# Designing a minibinder against an archaeal Lrp/AsnC regulator

A phenylalanine on an edge strand stands out in this site, offering a binder an aromatic ring right beside backbone groups that can form hydrogen bonds. It belongs to an archaeal transcriptional regulator of the Lrp/AsnC family, possibly a single domain of it. All structures and binding outcomes here come from computation, not measurement.

The target: MIYGFVMVQCNTGLERNVYERLKTFDWVEELHPLFGEFDFILRVKADNPNHLAKHIIEEIRSIDGINHTKTFLEASFGPDSLETKG

The starting binder, 67 residues long: PPPLAPAPEPDVVIITPEEFEQIDRMLNVMRRVRRMLERGGLSEEEVKRQTEYVNSRLESMLRSLEN

Here is the predicted structure of the unmutated complex.
């Protein structure tokens, strides 16, 4: 299990659509609204980095209203569960 | 040109466990604010102030990490 954060910038006026879509993903553990350049920060999980990339490419990119994303991925050591304690 | 070939789309930054914890700690403010809003314990101005503080810190940190 790996963890990371995704910062999401929405097109103006589409924040609610993006919010509703992001809430549906089971790989998104937390969704927090922000004020500034980015509109949301997501705390995310996945089985491995490839699985997370697939979620981002296939699911996030399908959402109308997203302008930009930045992903911050915790350094993965595979079985080295350094971050299993939140 | 960056030493990495342009990634095939994702802007992905690898962060250390320490950096991860720092971001997660900043989110504690957001978690608390959300909980207090549910209970009616904060004014809208205080909520905005707390979330703007967290946002400013996150954007600054993320910018430094991207570079």
């Amino acid at each position: 299990m790996i963890y990371g954060f995704v910062m999401v910038q929405c097109n103006t006026g589409l924040e609610r659509n993006v919010y509703e879509r992001l809430k549906t993903f089971d790989w998104v553990e937390e969704l927090h609204p922000l004020f500034g350049e980015f509109d949301f920060i997501l705390r995310v999980k996945a089985d491995n980095p490839n699985h997370l990339a697939k979620h981002i490419i296939e699911e996030i990119r399908s959402i109308d209203g997203i302008n930009h994303t930045k992903t911050f991925l915790e350094a993965s050591f595979g079985p080295d569960s350094l971050e299993t304690k939140g | 040109p960056p030493p990495l070939a342009p990634a095939p789309e994702p802007d992905v930054v690898i962060i250390t466990p320490e950096e991860f914890e720092q971001i997660d700690r900043m989110l504690n403010v957001m978690r608390r604010v959300r909980r207090m809003l549910e209970r009616g314990g904060l004014s809208e101005e205080e909520v905005k102030r707390q979330t703007e503080y967290v946002n400013s810190r996150l954007e600054s940190m993320l910018r430094s990490l991207e570079n």

The binder lays a strand along target T71 to A75, around that phenylalanine, F72. Its first helix crosses the target's sheet near F5 and H32, and its second reaches the target's loop from L34 to F38. Each variant is compared with the incumbent, the best design so far, and headings name binder residues.

## I23→M, M30→N and R34→I

How does the binder take these swaps along its first helix? The variant ranks lower. Binder M23 still meets target F5, and I34 settles against target P33. Binder N30 trades methionine's nonpolar contact with target H32 for a hydrogen bond, while L58 leaves target I41. Thinner hydrophobic cover may be the cost.

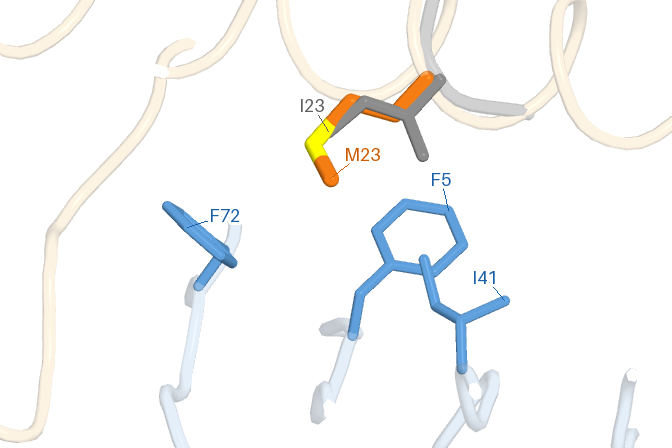
I23→M beside target F5, I41 and F72, with the old side chain gray, the new one orange and target residues blue. Each close-up shows one of several predicted models, with close polar atoms joined by dashes; the description keeps to bonds found in a majority of the models.

## I14→F, K48→W and L62→F

What comes of adding aromatic rings here? The ranking holds level. Binder F14 still lies against target L73 and A75, and W48 against target F35. Binder F62 adds target I41 to its neighbours M7 and F72, without evident benefit.

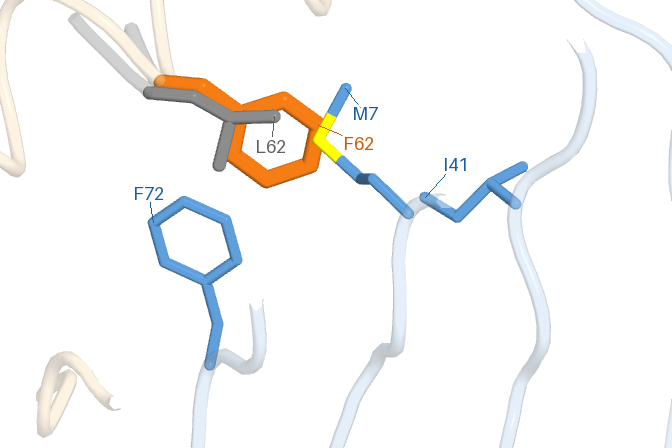
L62→F with target M7, I41 and F72.

## E9→W, I23→F and R34→Y

And with rings in the leading loop and first helix? The modelled interaction is about as strong as before. Binder W9 finds target L52, A53 and L73, F23 extends to target I41 and F72, and Y34 rests on target P33. However, binder V12, I14 and F20 each give up some contact, perhaps cancelling the gains.

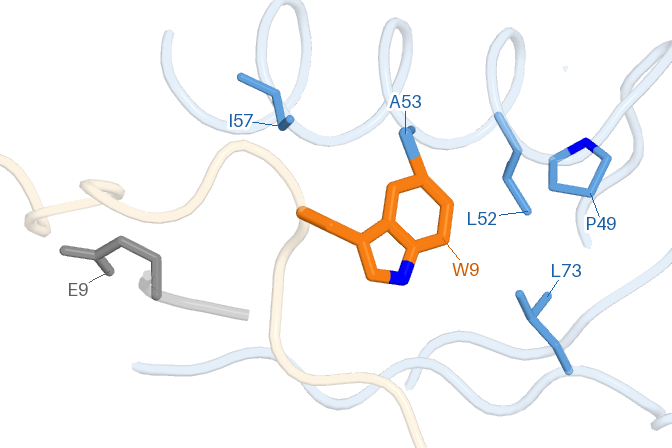
E9→W near target L52, A53 and L73, with the old binder laid onto the new pose.

## I15→F, K48→Y and E66→Q

How does a ring on the strand fare with these second-helix swaps? This variant is predicted to bind worse. Binder F15 keeps its backbone bonds to target L73 and A75, and Y48 stays on target F35. Uncharged Q66 loses the salt bridge to target K70, and binder L65 leaves target F72. Either loss, or the bulk at 15, could matter.

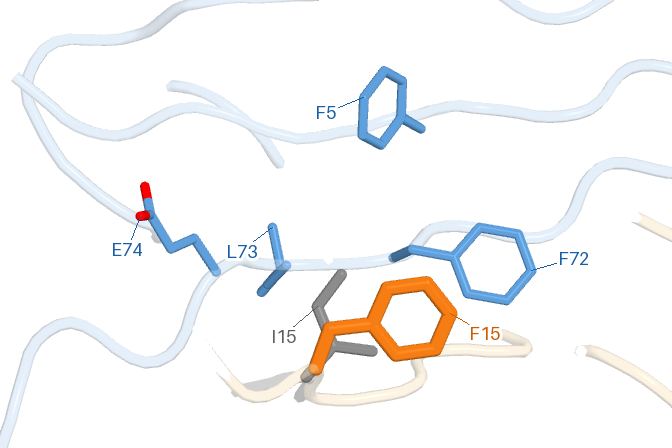
I15→F among target F5, F72, L73 and E74.

## E9→Q, E21→Y, I23→F and L27→H

What happens when the first helix gains both rings and polar groups? The modelled interaction gets weaker. Binder Q9 and Y21 make no lasting contact, while F23 reaches target F72. Binder L27 sat among target F5, H32 and I41; histidine leaves I41 and hydrogen-bonds to target E30 and H32. Polar bonds may be poor payment for that hydrophobic fit.

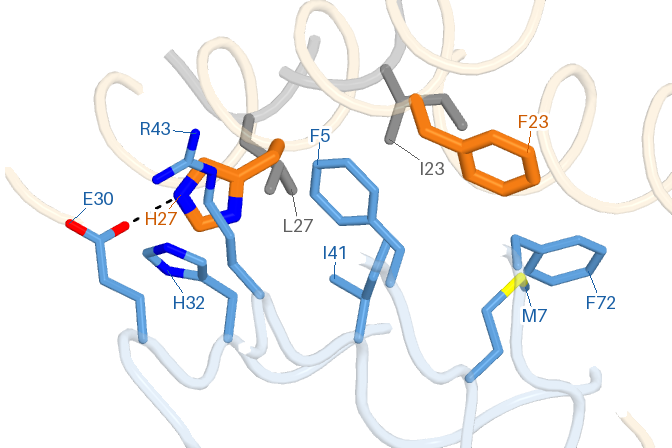
L27→H and I23→F with target F5, E30, H32, I41 and F72.

## E9→I, V13→T, F20→A and E59→Q

Where does this set, which includes removing a ring, leave the binder? It ranks about the same. Binder A20 gives up target Y3, G4 and F5, but I15 now touches F5, and I9 finds target A53 and I56. Binder T13 preserves the strand pairing, and Q59 moves the backbone hydrogen bond from target E37 to F35.

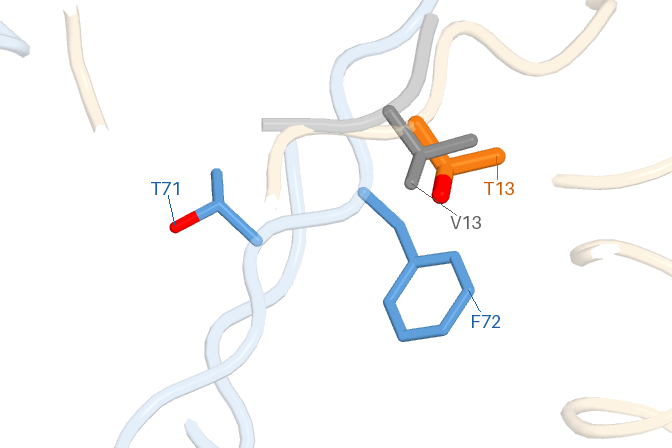
V13→T beside target T71 and F72.

## V12→T, F20→A, I23→V and E59→Q

What if the swaps at 20 and 59 come with different partners? Predicted binding is essentially unchanged. Binder T12 lets go of target L73, V23 holds target F5, and Q59 again bonds to target F35. Binder I15 again meets F5 once the ring at 20 is gone, which may explain why so broad a contact can be spared.

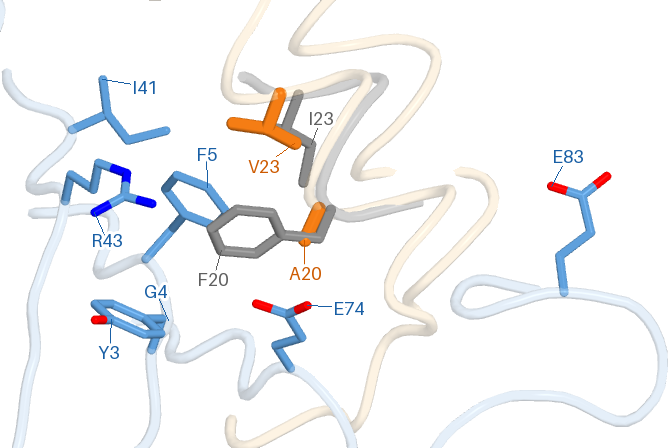
F20→A and I23→V over target Y3, G4, F5 and E74.

## V13→T, I23→T and E52→R

How do two threonines and a charge reversal perform? The variant keeps pace with the incumbent. Threonine branches like valine and isoleucine, and it maintains the contacts of binder 13 with target F72 and binder 23 with target F5. Binder 52 only grazes target F35 with either charge.

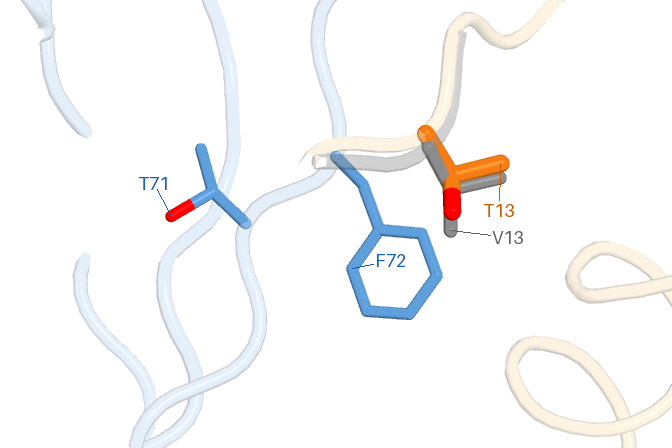
V13→T with target T71 and F72.

## N55→Y, E59→Y and E66→W

What do aromatics along the second helix do? The modelled interaction neither strengthens nor weakens. Binder Y55 retains the hydrogen bond to target F35, while Y59 exchanges its bond to the target's backbone for contact with M7, E37 and F38. Binder W66 covers target K70 and F72, so the salt bridge to K70 seems replaceable.

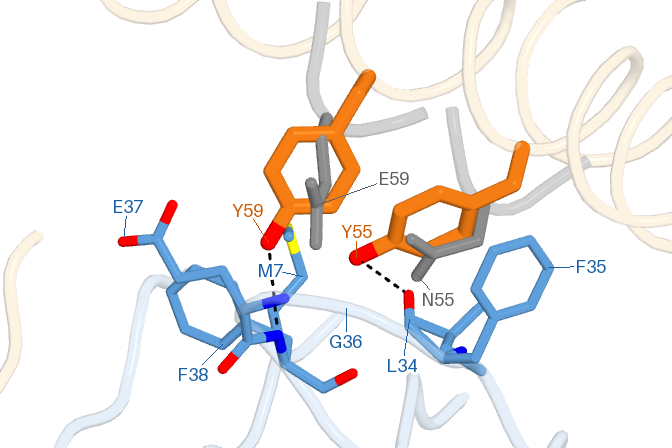
N55→Y and E59→Y along target M7 and L34 to F38.

## I15→W, E21→H and E66→M

How does tryptophan on the strand fare in this company? The variant ranks far lower. No reliable placement of the binder emerges, so there are no new contacts to read. Binder I15 sat against target F72 within the strand pairing, making tryptophan's bulk a suspect, though the other swaps cannot be excluded.

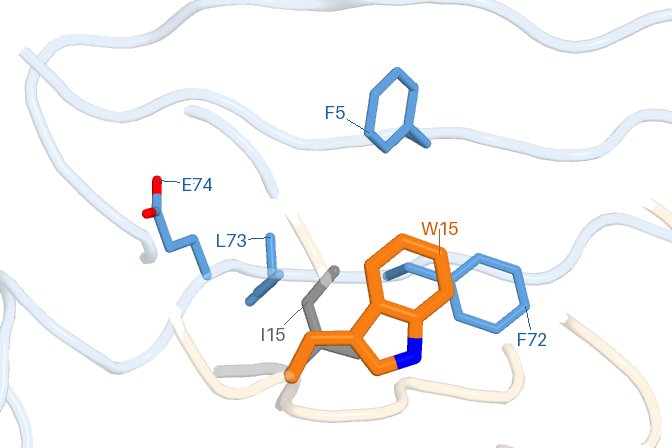
I15→W with target F5, F72, L73 and E74.

## L27→Y, E52→D and L62→I

What follows from replacing two leucines and shortening an acid? The binder is predicted to bind worse. Binder Y27 keeps leucine's neighbours and adds a hydrogen bond to target E30, I62 stays with target M7 and F72, and D52 drifts from target F35. The contacts show no clear cause, but a polar ring at 27 has again accompanied a decline.

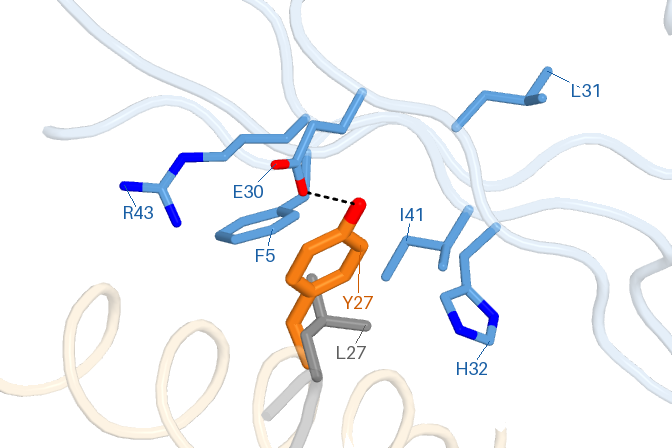
L27→Y among target F5, E30, H32 and I41.

## V13→F, P17→H, T51→M and N55→S

How do swaps spread over the strand and both helices turn out? The variant ranks higher and becomes the incumbent, carrying all four forward. Binder H17 hydrogen-bonds to target E74, which proline only brushed. Binder F13 brings a ring to target F72, M51 offers target F35 a longer nonpolar side chain, and S55 preserves the bond to F35's backbone. Binder E59 also reaches target M7. Any of these could contribute.

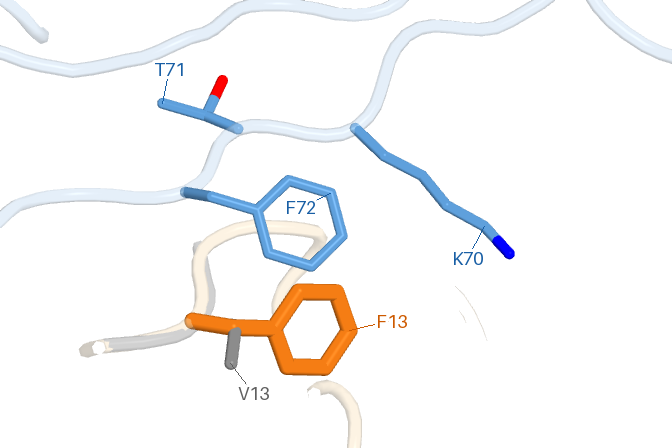
V13→F beside target K70, T71 and F72.

## F13→Y, F20→L, R34→L and L62→I

How does the new incumbent respond to these swaps? Its modelled interaction gets weaker, so they are dropped. Binder Y13 and I62 keep their contacts, but L20 loses target Y3 and G4, L34 loses target P33, and E59 leaves target M7. Alanine at 20 was tolerated earlier, so losing that ring is a doubtful explanation. Isoleucine at 62, which suits a helix less than leucine does, has now appeared in two weaker variants.

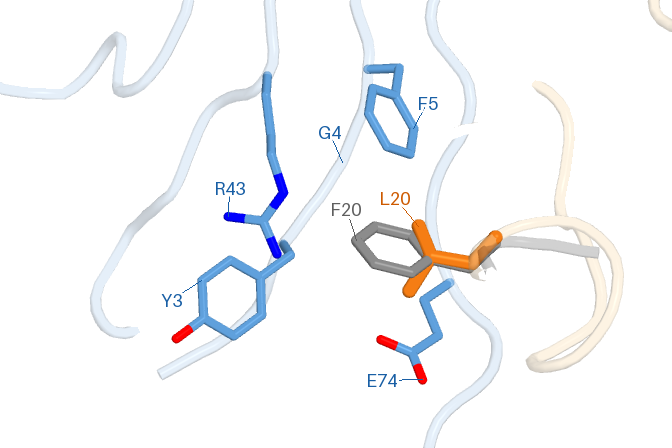
F20→L over target Y3, G4, F5 and E74.

## P1→S, D11→N and K48→R

What is the effect of these modest swaps? The variant is predicted to bind better, and all three enter the incumbent. Binder S1 stays clear of the target, N11 keeps the backbone bond to target T71, and R48 just grazes target F35. Binder I15 gains target F5, but such small shifts do not really explain the improvement.

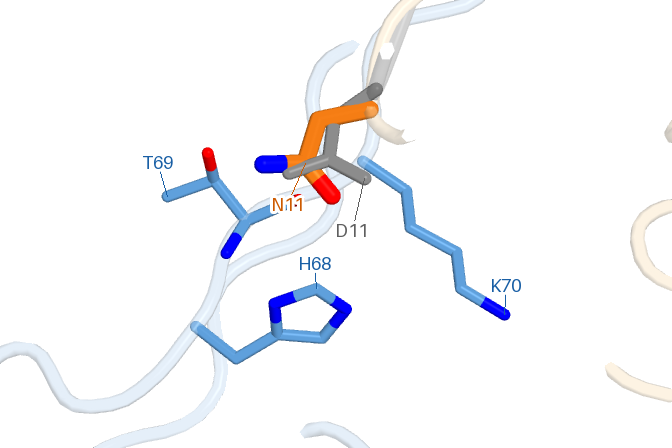
D11→N near target H68, T69 and K70.

## N11→G, I14→V and I23→V

What does trimming these side chains do? The ranking stays about where it was. Binder G11 still bonds to target T71, since that link needs only backbone. Binder V14 keeps target A75 while releasing L73, and V23 still reaches target F5.

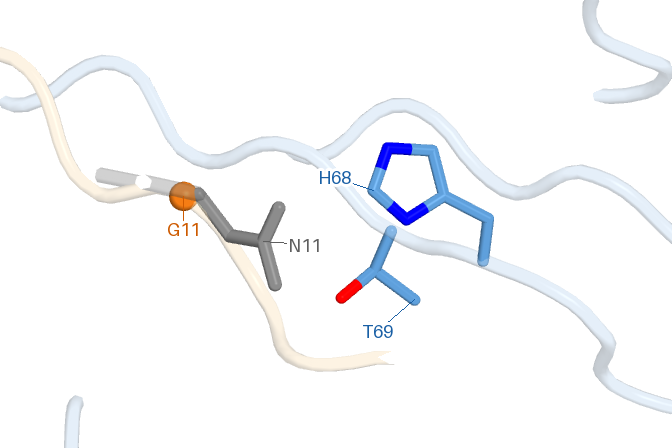
N11→G near target H68 and T69.

## I23→Y, E52→L and L62→F

What about enlarging 23 and 62 together while removing an acid? The modelled interaction gets much weaker. The swapped residues keep their partners, but binder I15 loses target F5, and E59 loses target F38 and its bond to the backbone of G36. Rings at 23 and 62 were each tolerated in separate variants, so together they may crowd the sheet, though tyrosine's hydroxyl and L52 are also possible causes.

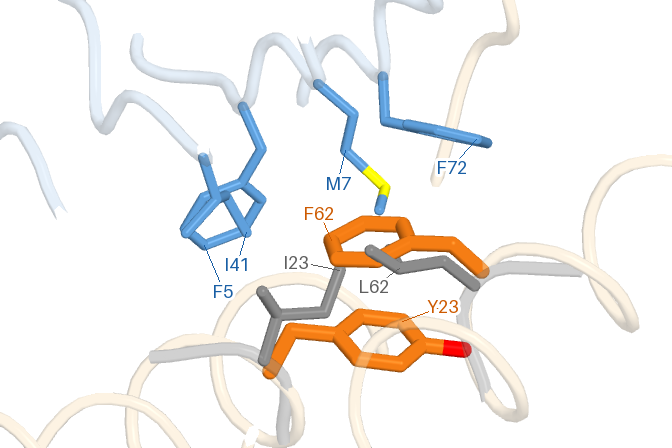
L62→F and I23→Y around target F5, M7, I41 and F72.

## I15→W, M51→L, E59→W and E66→L

How does the binder handle two tryptophans and two leucines? It is predicted to bind far worse. Binder W15 keeps the strand pairing, but L51 loses target P33 and F35, and W59 forfeits glutamate's bonds to the backbone of target G36, E37 and F38. The salt bridges from binder 66 to target K70 and binder R63 to target E37 also vanish. Both variants with W15 fall steeply, though neither isolates it.

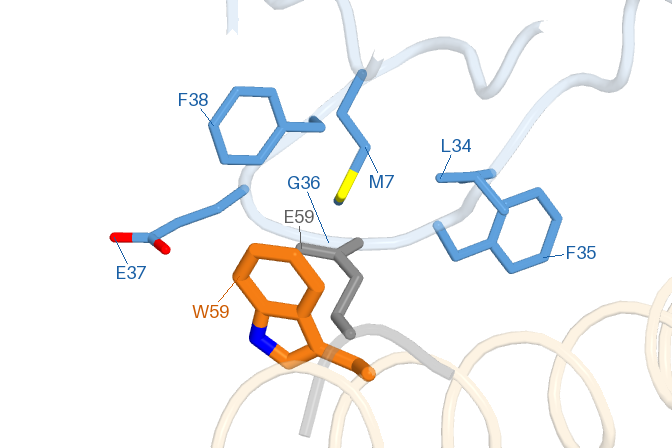
E59→W against target M7, G36, E37 and F38.

## P6→A, V12→S and R31→A

What results from putting small residues at these positions? The variant ranks higher and takes over as incumbent with all three swaps. Binder A6 is away from the interface, S12 nearly releases the target's strand, and A31 gives up the salt bridge to target E30. Meanwhile binder E9 gains target I56 and a hydrogen bond to T71, and N11 meets target H68. The leading loop may have gained room to settle.

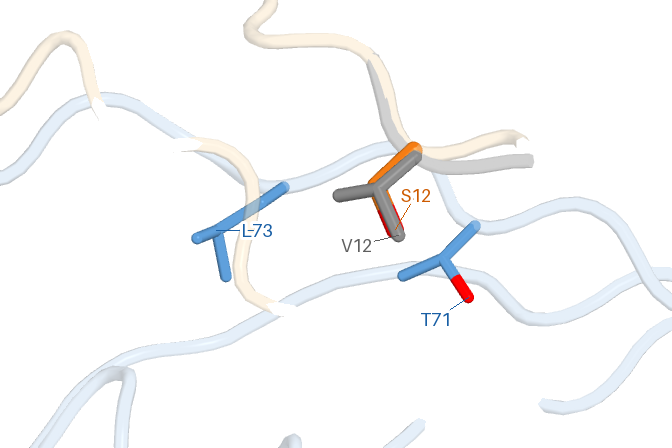
V12→S beside target T71 and L73.

## What the target wants

That last variant is the best overall, ranking far higher than the start, with a confidently predicted interface.

Its sequence: SPPLAAAPEPNSFIITHEEFEQIDRMLNVMARVRRMLERGGLSEEEVRRQMEYVSSRLESMLRSLEN

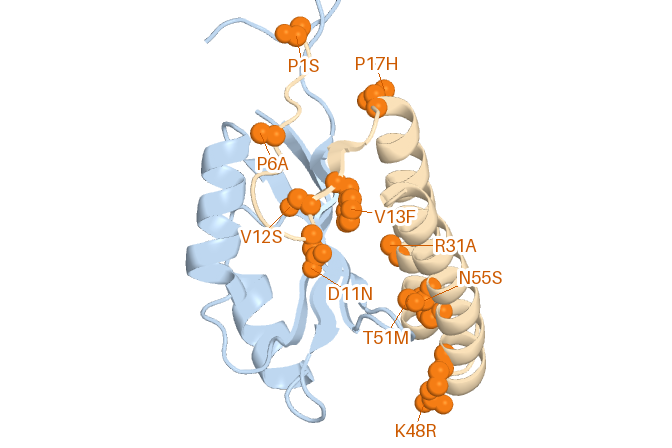
The final complex, with the target pale blue, the binder pale orange and side chains that differ from the start as orange spheres.

Because swaps always came in groups, these preferences are inferences. The predictions favor a binder strand whose backbone, at 11, 13 and 15, pairs with target T71, L73 and A75. The best design sets phenylalanine at 13 and isoleucine at 15 against target F72, with histidine at 17 bonding to target E74.

Over target F5, M7 and I41, they favor medium-sized nonpolar side chains, notably binder L27 and L62, with room to go smaller at 20 and 23. At the target's loop, they favor methionine at 51 against F35 and hydrogen-bonding side chains at 55 and 59 facing the backbone. Salt bridges from binder D24, R63 and E66 to target R43, E37 and K70 line the interface, though at least the last appears replaceable.

The predictions discourage aromatic bulk at binder 15, polar rings at 27, isoleucine at 62, and rings at 23 and 62 together. Variants that mainly added large side chains never ranked higher, even when they touched more of the target.